# Designing a nanobody against the strands and helix of a DUF6894 protein

The surface covered by this nanobody is made of two strands, their adjoining loops and one side of a neighbouring helix, where hydrophobic side chains lie among charged ones. It belongs to the target, a DUF6894 domain-containing protein from Microvirga.

Target sequence: MPLYFLHIRNGDKLEIDPDGMELPDQDAALIEALKVARELLDEVADLGRDAVIEIADGTGETVLTVPFSDAVRPH

Starting nanobody sequence: QLQLVESGGGLVQAGGSLRLSCTASGSDFYMGWFRQGPGKEREFVASIGWFLGSTYYVDSVKGRFTISRDNAKNTLYLQMNSLKSEDTAVYYCAASGDNPTEDYDHWGKGTRVTVSS

Computed backbone of the complex, before any changes:
């Protein structure tokens, strides 16, 4: 399965996901990113509402960007 | 403003252990420990990504020091084992790093660690 990396960006600040996660496709990566974002919002009150998860593939290319605001909304 | 308060420094014999704590008023990106030995420049020791939990260490402390966090208490720890005289330094807690090892925006006042032979 492909590797996807779920980096956290807020403006100029970037926290790198060094390990990544094996997921079958980008749809699975999106679902996982929403779960990660929701967990972080529940655990860290300081995290800015403008933060996003940048999903990168094994080449380092960002393939999807998921705002934390998407994790707080019904789907 | 993020505020950082270190504690846990002291005098310890070589081969001994010490645990440093840093209580933060919030969390932000990379947090870590730096140290400044006598007559030396401040150097990176260890850091942790506050949100993802990835850890980074300078080579000289790998296997001896462990960085960890308690998000519920906004507290950063550095467990220092197998201490050596060259570990003698003032240890600083730092926050809001742009990357794991440099460009930290916020700094504590430091806690002194002295390792005697």
């Amino acid at each position: 399965m492909p590797l996807y990396f779920l980096h956290i960006r807020n403006g100029d600040k970037l926290e790198i996901d060094p390990d990544g996660m094996e997921l079958p496709d980008q749809d699975a990566a999106l679902i996982e990113a929403l779960k990660v974002a929701r967990e972080l919002l529940d655990e860290v009150a300081d995290l800015g509402r403008d933060a996003v998860i940048e999903i990168a593939d094994g080449t380092g290319e960002t393939v999807l960007t998921v705002p934390f605001s998407d994790a707080v909304r019904p789907h | 403003q993020l505020q950082l308060v270190e504690s846990g420094g002291g005098l310890v014999q070589a081969g001994g252990s010490l645990r440093l704590s840093c209580t933060a008023s919030g969390s932000d990106f990379y947090m870590g420990w730096f140290r400044q030995g006598p007559g030396k420049e401040r150097e990176f020791v260890a850091s942790i990504g506050w949100f993802l939990g990835s850890t980074y260490y300078v080579d000289s402390v790998k296997g001896r020091f462990t960085i960890s966090r308690d998000n519920a208490k906004n507290t950063l720890y550095l467990q220092m084992n197998s201490l050596k005289s060259e570990d003698t330094a003032v240890y600083y807690c730092a926050a809001s790093g742009d990357n794991p090892t440099e460009d930290y925006d916020h700094w504590g006042k430091g806690t002194r660690v002295t390792v005697s032979s």

Numbering is sequential along each chain and follows no antibody scheme. All structures here are computational predictions, and the outcomes are calculated from their interfaces rather than measured.

In the starting model, the nanobody's three binding loops, CDR1, CDR2 and CDR3, meet the target's stretch from Lys13 to Pro18, and CDR2 also reaches the helix. Each design below makes substitutions in the reference, meaning the best nanobody so far, and is compared with it.

## The surface around target Glu15 and Lys13

What does Leu52Lys, in CDR2, do to the starting design?

Prediction: Affinity is expected to decrease. Binder Leu52 rests against target Ile8, Glu15 and Asp17, and its backbone hydrogen-bonds to Glu15. Lysine might seem a good partner for those acids, but the variant cannot be placed reliably on the target. Leucine's compact, nonpolar fit against Ile8 may matter more than matching charges. The starting design remains the reference.

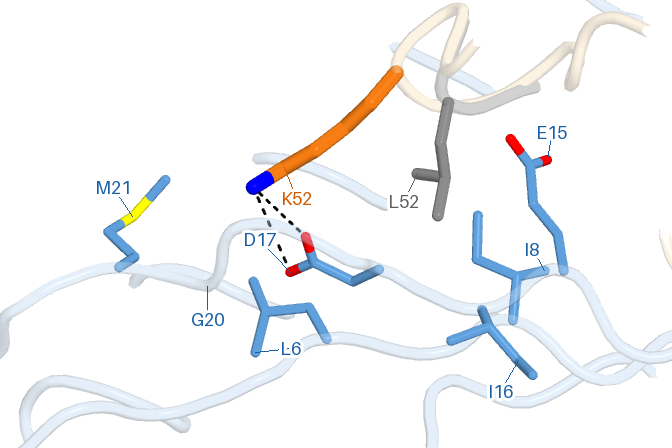
Leu52Lys is shown near target Ile8, Glu15 and Asp17, with the old side chain in gray, the new one in orange and target residues in blue. Throughout, dashed lines are the polar contacts of just the one model drawn; the text goes by what most predictions agree on, which may be fewer bonds.

How does the design respond to Asp98Tyr, in CDR3?

Prediction: Computed affinity rises. Binder Asp98 lies against target Lys13 and forms a salt bridge with it, whereas tyrosine keeps the contact without the charge pairing. An aromatic ring can sit well along lysine's hydrocarbon stem, although the contacts alone do not explain the gain. Asp98Tyr is carried forward in the new reference.

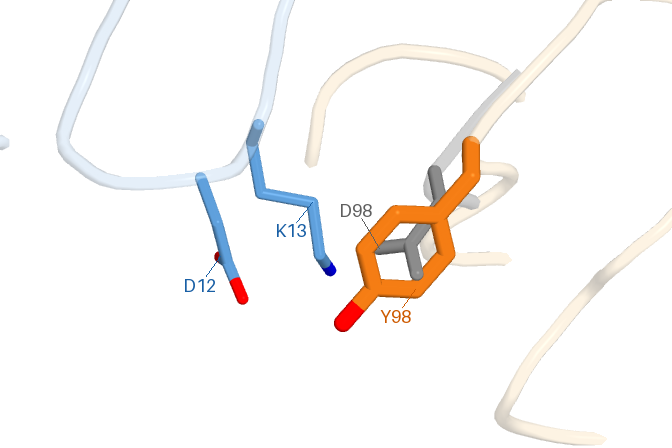
Asp98Tyr is shown beside target Asp12 and Lys13.

What happens when Tyr30Arg in CDR1 is paired with Ser96Asn in CDR3?

Prediction: The pair is expected to reduce affinity greatly, and the reference stays. Binder Tyr30 leans on target Glu15 and hydrogen-bonds to the backbone of target Ile16, while binder Ser96 now only grazes target Lys13. The variant has no dependable modelled complex. Losing tyrosine's ring and hydroxyl is a plausible cause, but the two substitutions cannot be separated.

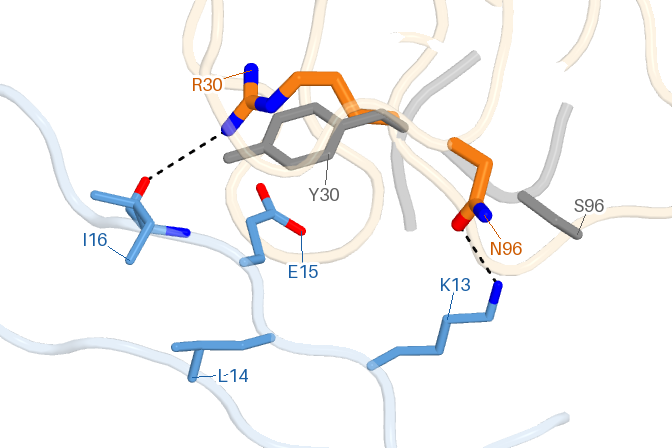
Tyr30Arg and Ser96Asn are shown with target Lys13, Leu14, Glu15 and Ile16.

## The strands and their junction with the helix

How do Asp28Tyr in CDR1 and Phe51Asp in CDR2 fare together?

Prediction: Modelled affinity falls sharply. Binder Asp28 has little contact with target Lys13, but binder Phe51 sits among target Ile8, Glu15, Glu43, Val44 and Leu47, with its backbone hydrogen-bonded to Glu15. Aspartate would bring a negative charge into a hydrophobic pocket flanked by acids. That could explain why no clear binding arrangement emerges, though Asp28Tyr may contribute. Neither is kept.

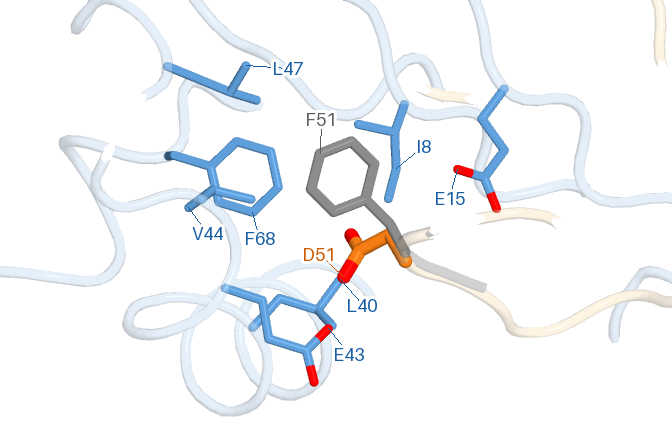
Phe51Asp, laid onto the earlier design's pose, is shown among target Ile8, Glu15, Glu43, Val44 and Leu47.

What follows from replacing two tyrosines, through Tyr30Asn and Tyr56Arg?

Prediction: There is a large decrease in predicted affinity, so the reference holds. Binder Tyr56, just after CDR2, only brushes target Ile16 and Pro18. At binder position 30, asparagine can form hydrogen bonds but is probably too short to cover target Glu15 and reach the Ile16 backbone as tyrosine does. The variant's placement is uncertain, as is each substitution's share of the loss.

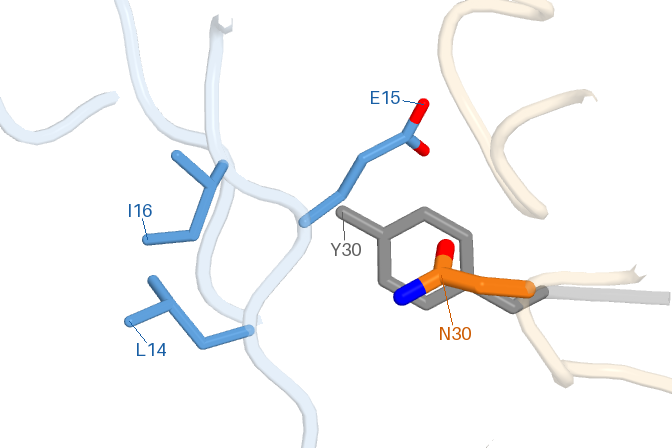
Tyr30Asn is shown beside target Leu14, Glu15 and Ile16.

What is the effect of exchanging one ring for another in CDR1, with Phe29His?

Prediction: Expected affinity drops steeply. Binder Phe29 spreads across target Ile8, Asn10, Lys13, Leu14 and Glu15. Histidine is smaller and more polar, and may cover the nonpolar parts of this surface poorly, although the model is too uncertain to show its contacts. Phe29 stays.

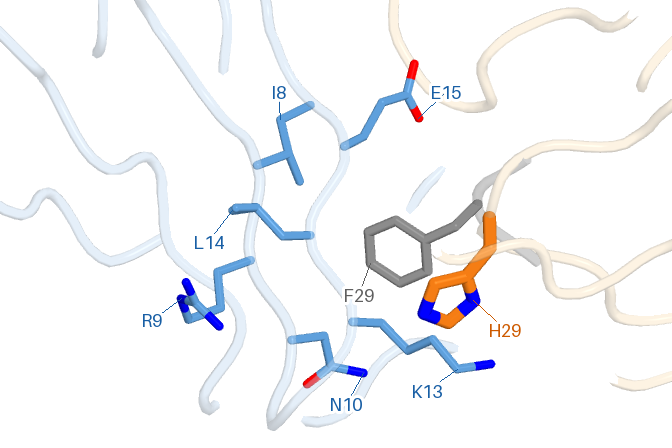
Phe29His, superimposed on the earlier design's pose, is shown with target Ile8, Asn10, Lys13, Leu14 and Glu15.

Where does Phe51Leu, which keeps the side chain hydrophobic, leave the design?

Prediction: This substitution is expected to reduce affinity substantially, and it is dropped. The phenylalanine ring spans the space from target Ile8 on the strand to target Val44 on the helix. With leucine the nanobody finds no convincing position, which suggests that the pocket calls for size and shape as well as hydrophobicity.

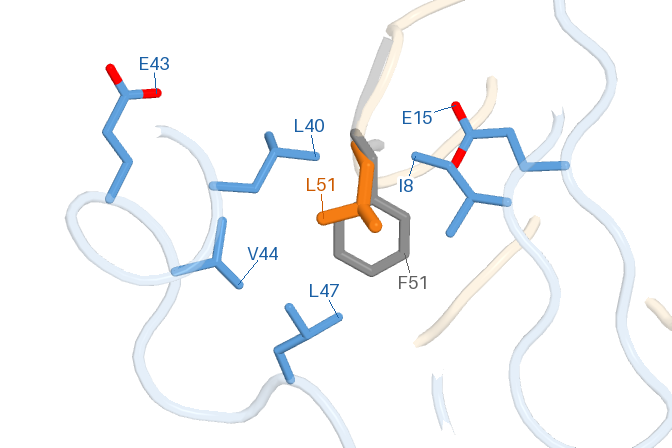
Phe51Leu is shown among target Ile8, Glu15, Leu40, Glu43, Val44 and Leu47.

And what about leucine's isomer, in Phe51Ile?

Prediction: Computed affinity decreases relative to the reference, though less than with leucine. Isoleucine branches closer to the backbone, but neither variant gives a trustworthy complex, so their difference is unexplained. Both lack the broad, flat ring that appears to suit target Ile8, Val44 and Leu47. The reference keeps Phe51.

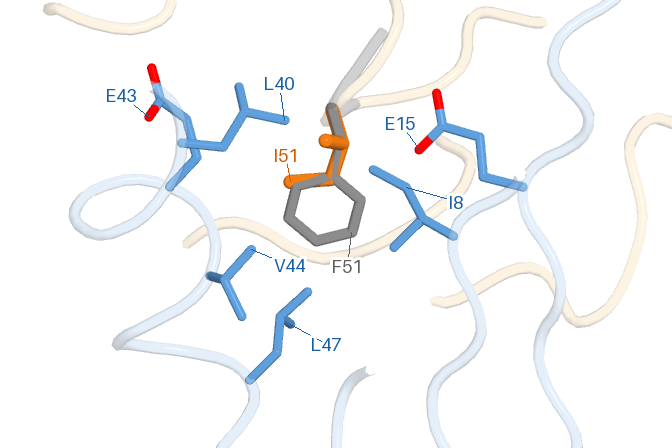
Phe51Ile is shown with target Ile8, Glu15, Leu40, Glu43, Val44 and Leu47.

## Target Glu15 and the end of the helix

What does adding a side chain in CDR2 do, with Gly49Leu?

Prediction: Modelled affinity falls a long way. Binder Gly49 makes only marginal contact with target Glu15, and the leucine variant has no well-defined placement, so contacts say little here. There may be no room for a side chain, or the loop may need glycine's backbone freedom. Gly49 is retained.

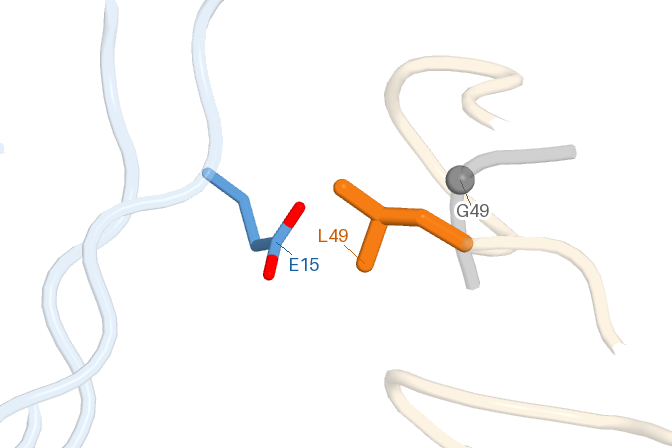
Gly49Leu is shown near target Glu15.

How does Trp50Arg, one position along, change the picture?

Prediction: A large increase in affinity is expected. Binder Trp50 hydrogen-bonds to target Glu15 through its backbone. Arginine preserves that bond, and adds a hydrogen bond to the backbone of target Glu43 and a salt bridge with target Asp46. Its long, positive side chain seems well suited to the acidic end of the helix.

The interface also shifts elsewhere. Binder Gly97 gains a backbone-to-backbone hydrogen bond with target Leu14. Meanwhile binder Phe29 loses touch with target Asn10, and target Lys13 loses both its packing with binder Tyr98 and its salt bridge with binder Asp105. The gains apparently outweigh these losses, and Trp50Arg joins Asp98Tyr in the reference.

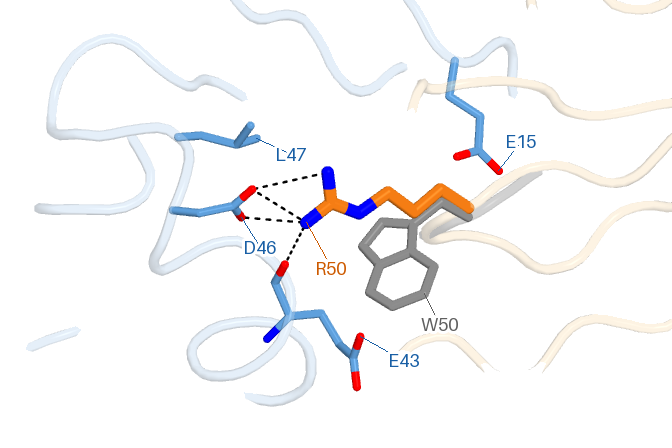
Trp50Arg is shown with target Glu15, Glu43, Asp46 and Leu47.

## The stretch from target Lys13 to Ile16

What happens when Tyr30Leu is the only substitution?

Prediction: Computed affinity decreases greatly. Leucine could offer a nonpolar surface to target Glu15, but it has no hydroxyl for the backbone of target Ile16, and the variant cannot be positioned with confidence. A change at binder position 30 is thus enough for a large predicted loss, probably because the ring, the hydrogen bond or both are missed. Tyr30 stays.

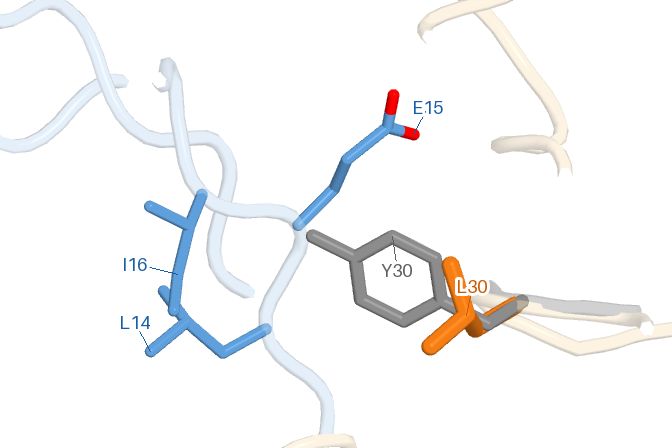
Tyr30Leu, laid onto the earlier design's pose, is shown beside target Leu14, Glu15 and Ile16.

How does the design take a negative charge in CDR3, through Gly97Glu?

Prediction: The substitution is expected to reduce affinity sharply and is not kept. In the reference, binder Gly97 comes close enough to target Leu14 for their backbones to hydrogen-bond. Glutamate could in principle pair with target Lys13, but no reliable complex supports this. A side chain here may obstruct the close approach or alter the loop's shape.

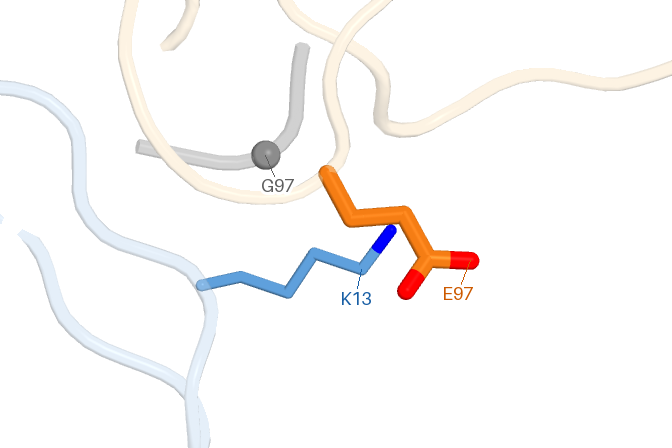
Gly97Glu, superimposed on the earlier design's pose, is shown near target Lys13.

Back in CDR1, what does Tyr30Ile do?

Prediction: Modelled affinity falls steeply, leaving the reference unchanged. Like leucine, isoleucine has neither a ring to lay against target Glu15 nor a polar tip for the Ile16 backbone. Its own contacts are unresolved, but the outcome supports the idea that hydrophobic bulk cannot stand in for this tyrosine.

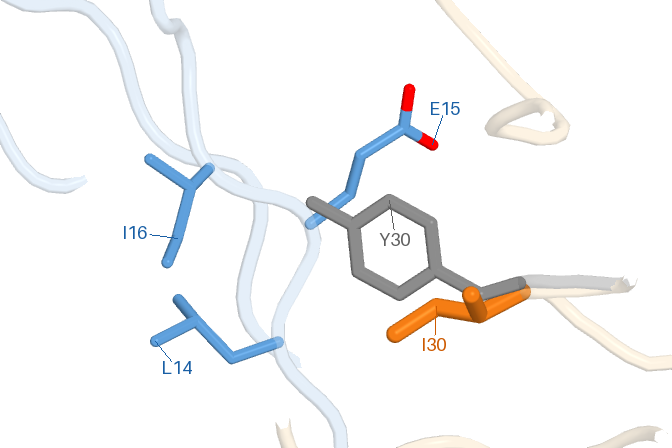
Tyr30Ile, laid onto the earlier design's pose, is shown with target Leu14, Glu15 and Ile16.

What comes of combining Gly97Gln and Pro100Met in CDR3?

Prediction: Together they are expected to reduce affinity by a wide margin, so both are dropped. Glutamine may disturb the bond between binder Gly97 and target Leu14, as proposed for glutamate. Binder Pro100 scarcely meets target Ile16, yet its rigid ring could help shape the loop. The binding arrangement is unclear, and neither substitution can be singled out.

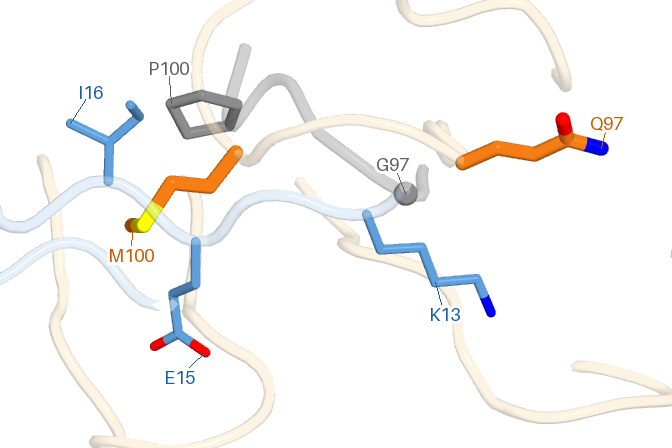
Gly97Gln and Pro100Met are shown with target Lys13, Glu15 and Ile16.

What results from Asp28Glu in CDR1 together with Gly53Lys in CDR2?

Prediction: Computed affinity increases. In the current reference, binder Asp28 forms a salt bridge with target Lys13. The longer glutamate keeps that bridge and also rests against the lysine. Binder Gly53 hardly contacts target Glu15, whereas Lys53 hydrogen-bonds to it, using its backbone rather than its charged tip. Either substitution or both could account for the gain, and both enter the reference.

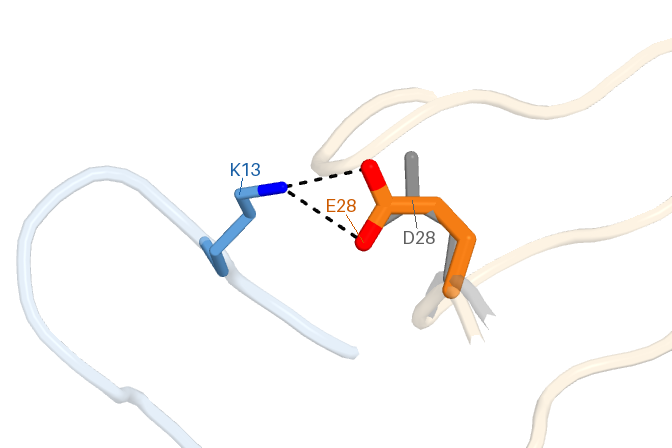
Asp28Glu is shown beside target Lys13.

What if one proline is added and another removed, with Tyr30Pro and Pro100Leu?

Prediction: Expected affinity falls heavily, and the reference stands. Proline cannot reproduce tyrosine's reach across target Glu15 to the Ile16 backbone, and it may distort CDR1. Pro100Leu changes a residue with only a glancing contact to target Ile16, but could loosen CDR3. No dependable complex emerges, and the two effects remain entangled.

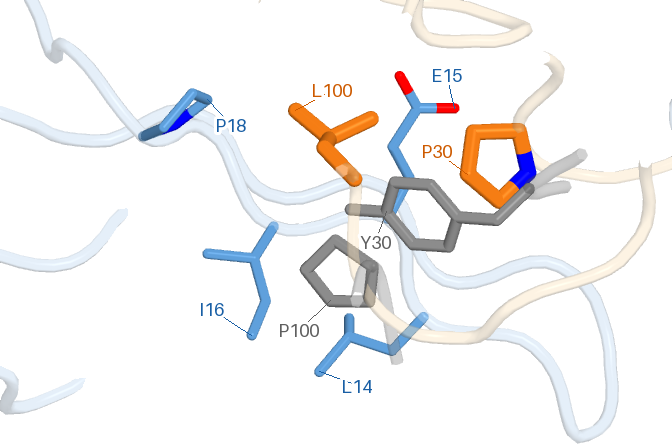
Tyr30Pro and Pro100Leu are shown with target Leu14, Glu15, Ile16 and Pro18.

## The interface as a whole

The best design of the series carries Asp28Glu, Trp50Arg, Gly53Lys and Asp98Tyr, and its predicted affinity is far higher than that of the start. Its interface is modelled with confidence and also includes binder Ser54 against target Pro18 and a hydrogen bond from binder Asn71 to target Glu43.

Final nanobody sequence: QLQLVESGGGLVQAGGSLRLSCTASGSEFYMGWFRQGPGKEREFVASIGRFLKSTYYVDSVKGRFTISRDNAKNTLYLQMNSLKSEDTAVYYCAASGYNPTEDYDHWGKGTRVTVSS

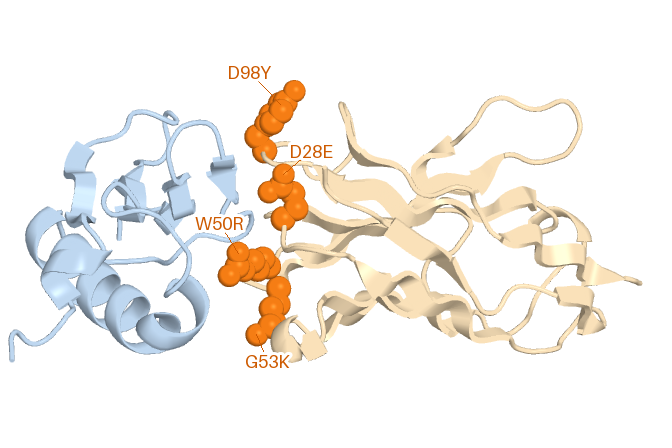
The whole final complex is shown with the target in pale blue, the binder in pale orange and the side chains that differ from the start as orange spheres.

The predictions favor a binder with an aromatic core: Phe29 across the target's strands, Tyr30 reaching the backbone of target Ile16, and Phe51 in the pocket lined by target Ile8, Leu40, Val44 and Leu47. Beside these, leucine is preferred to lysine at binder position 52, and the backbone of positions 50 to 53 holds target Glu15 through hydrogen bonds.

Around that core, the predictions favor well-placed charge, above all binder Arg50 facing target Asp46. Binder Glu28, facing target Lys13, is favored as a pair with Lys53. Tyr98 is favored when introduced, although its contact with target Lys13 does not persist.

The models argue against replacing the core aromatics with smaller, aliphatic or charged residues, and against bulky side chains in place of binder Gly49 or Gly97, where the fit appears to depend on glycine's small size or flexibility.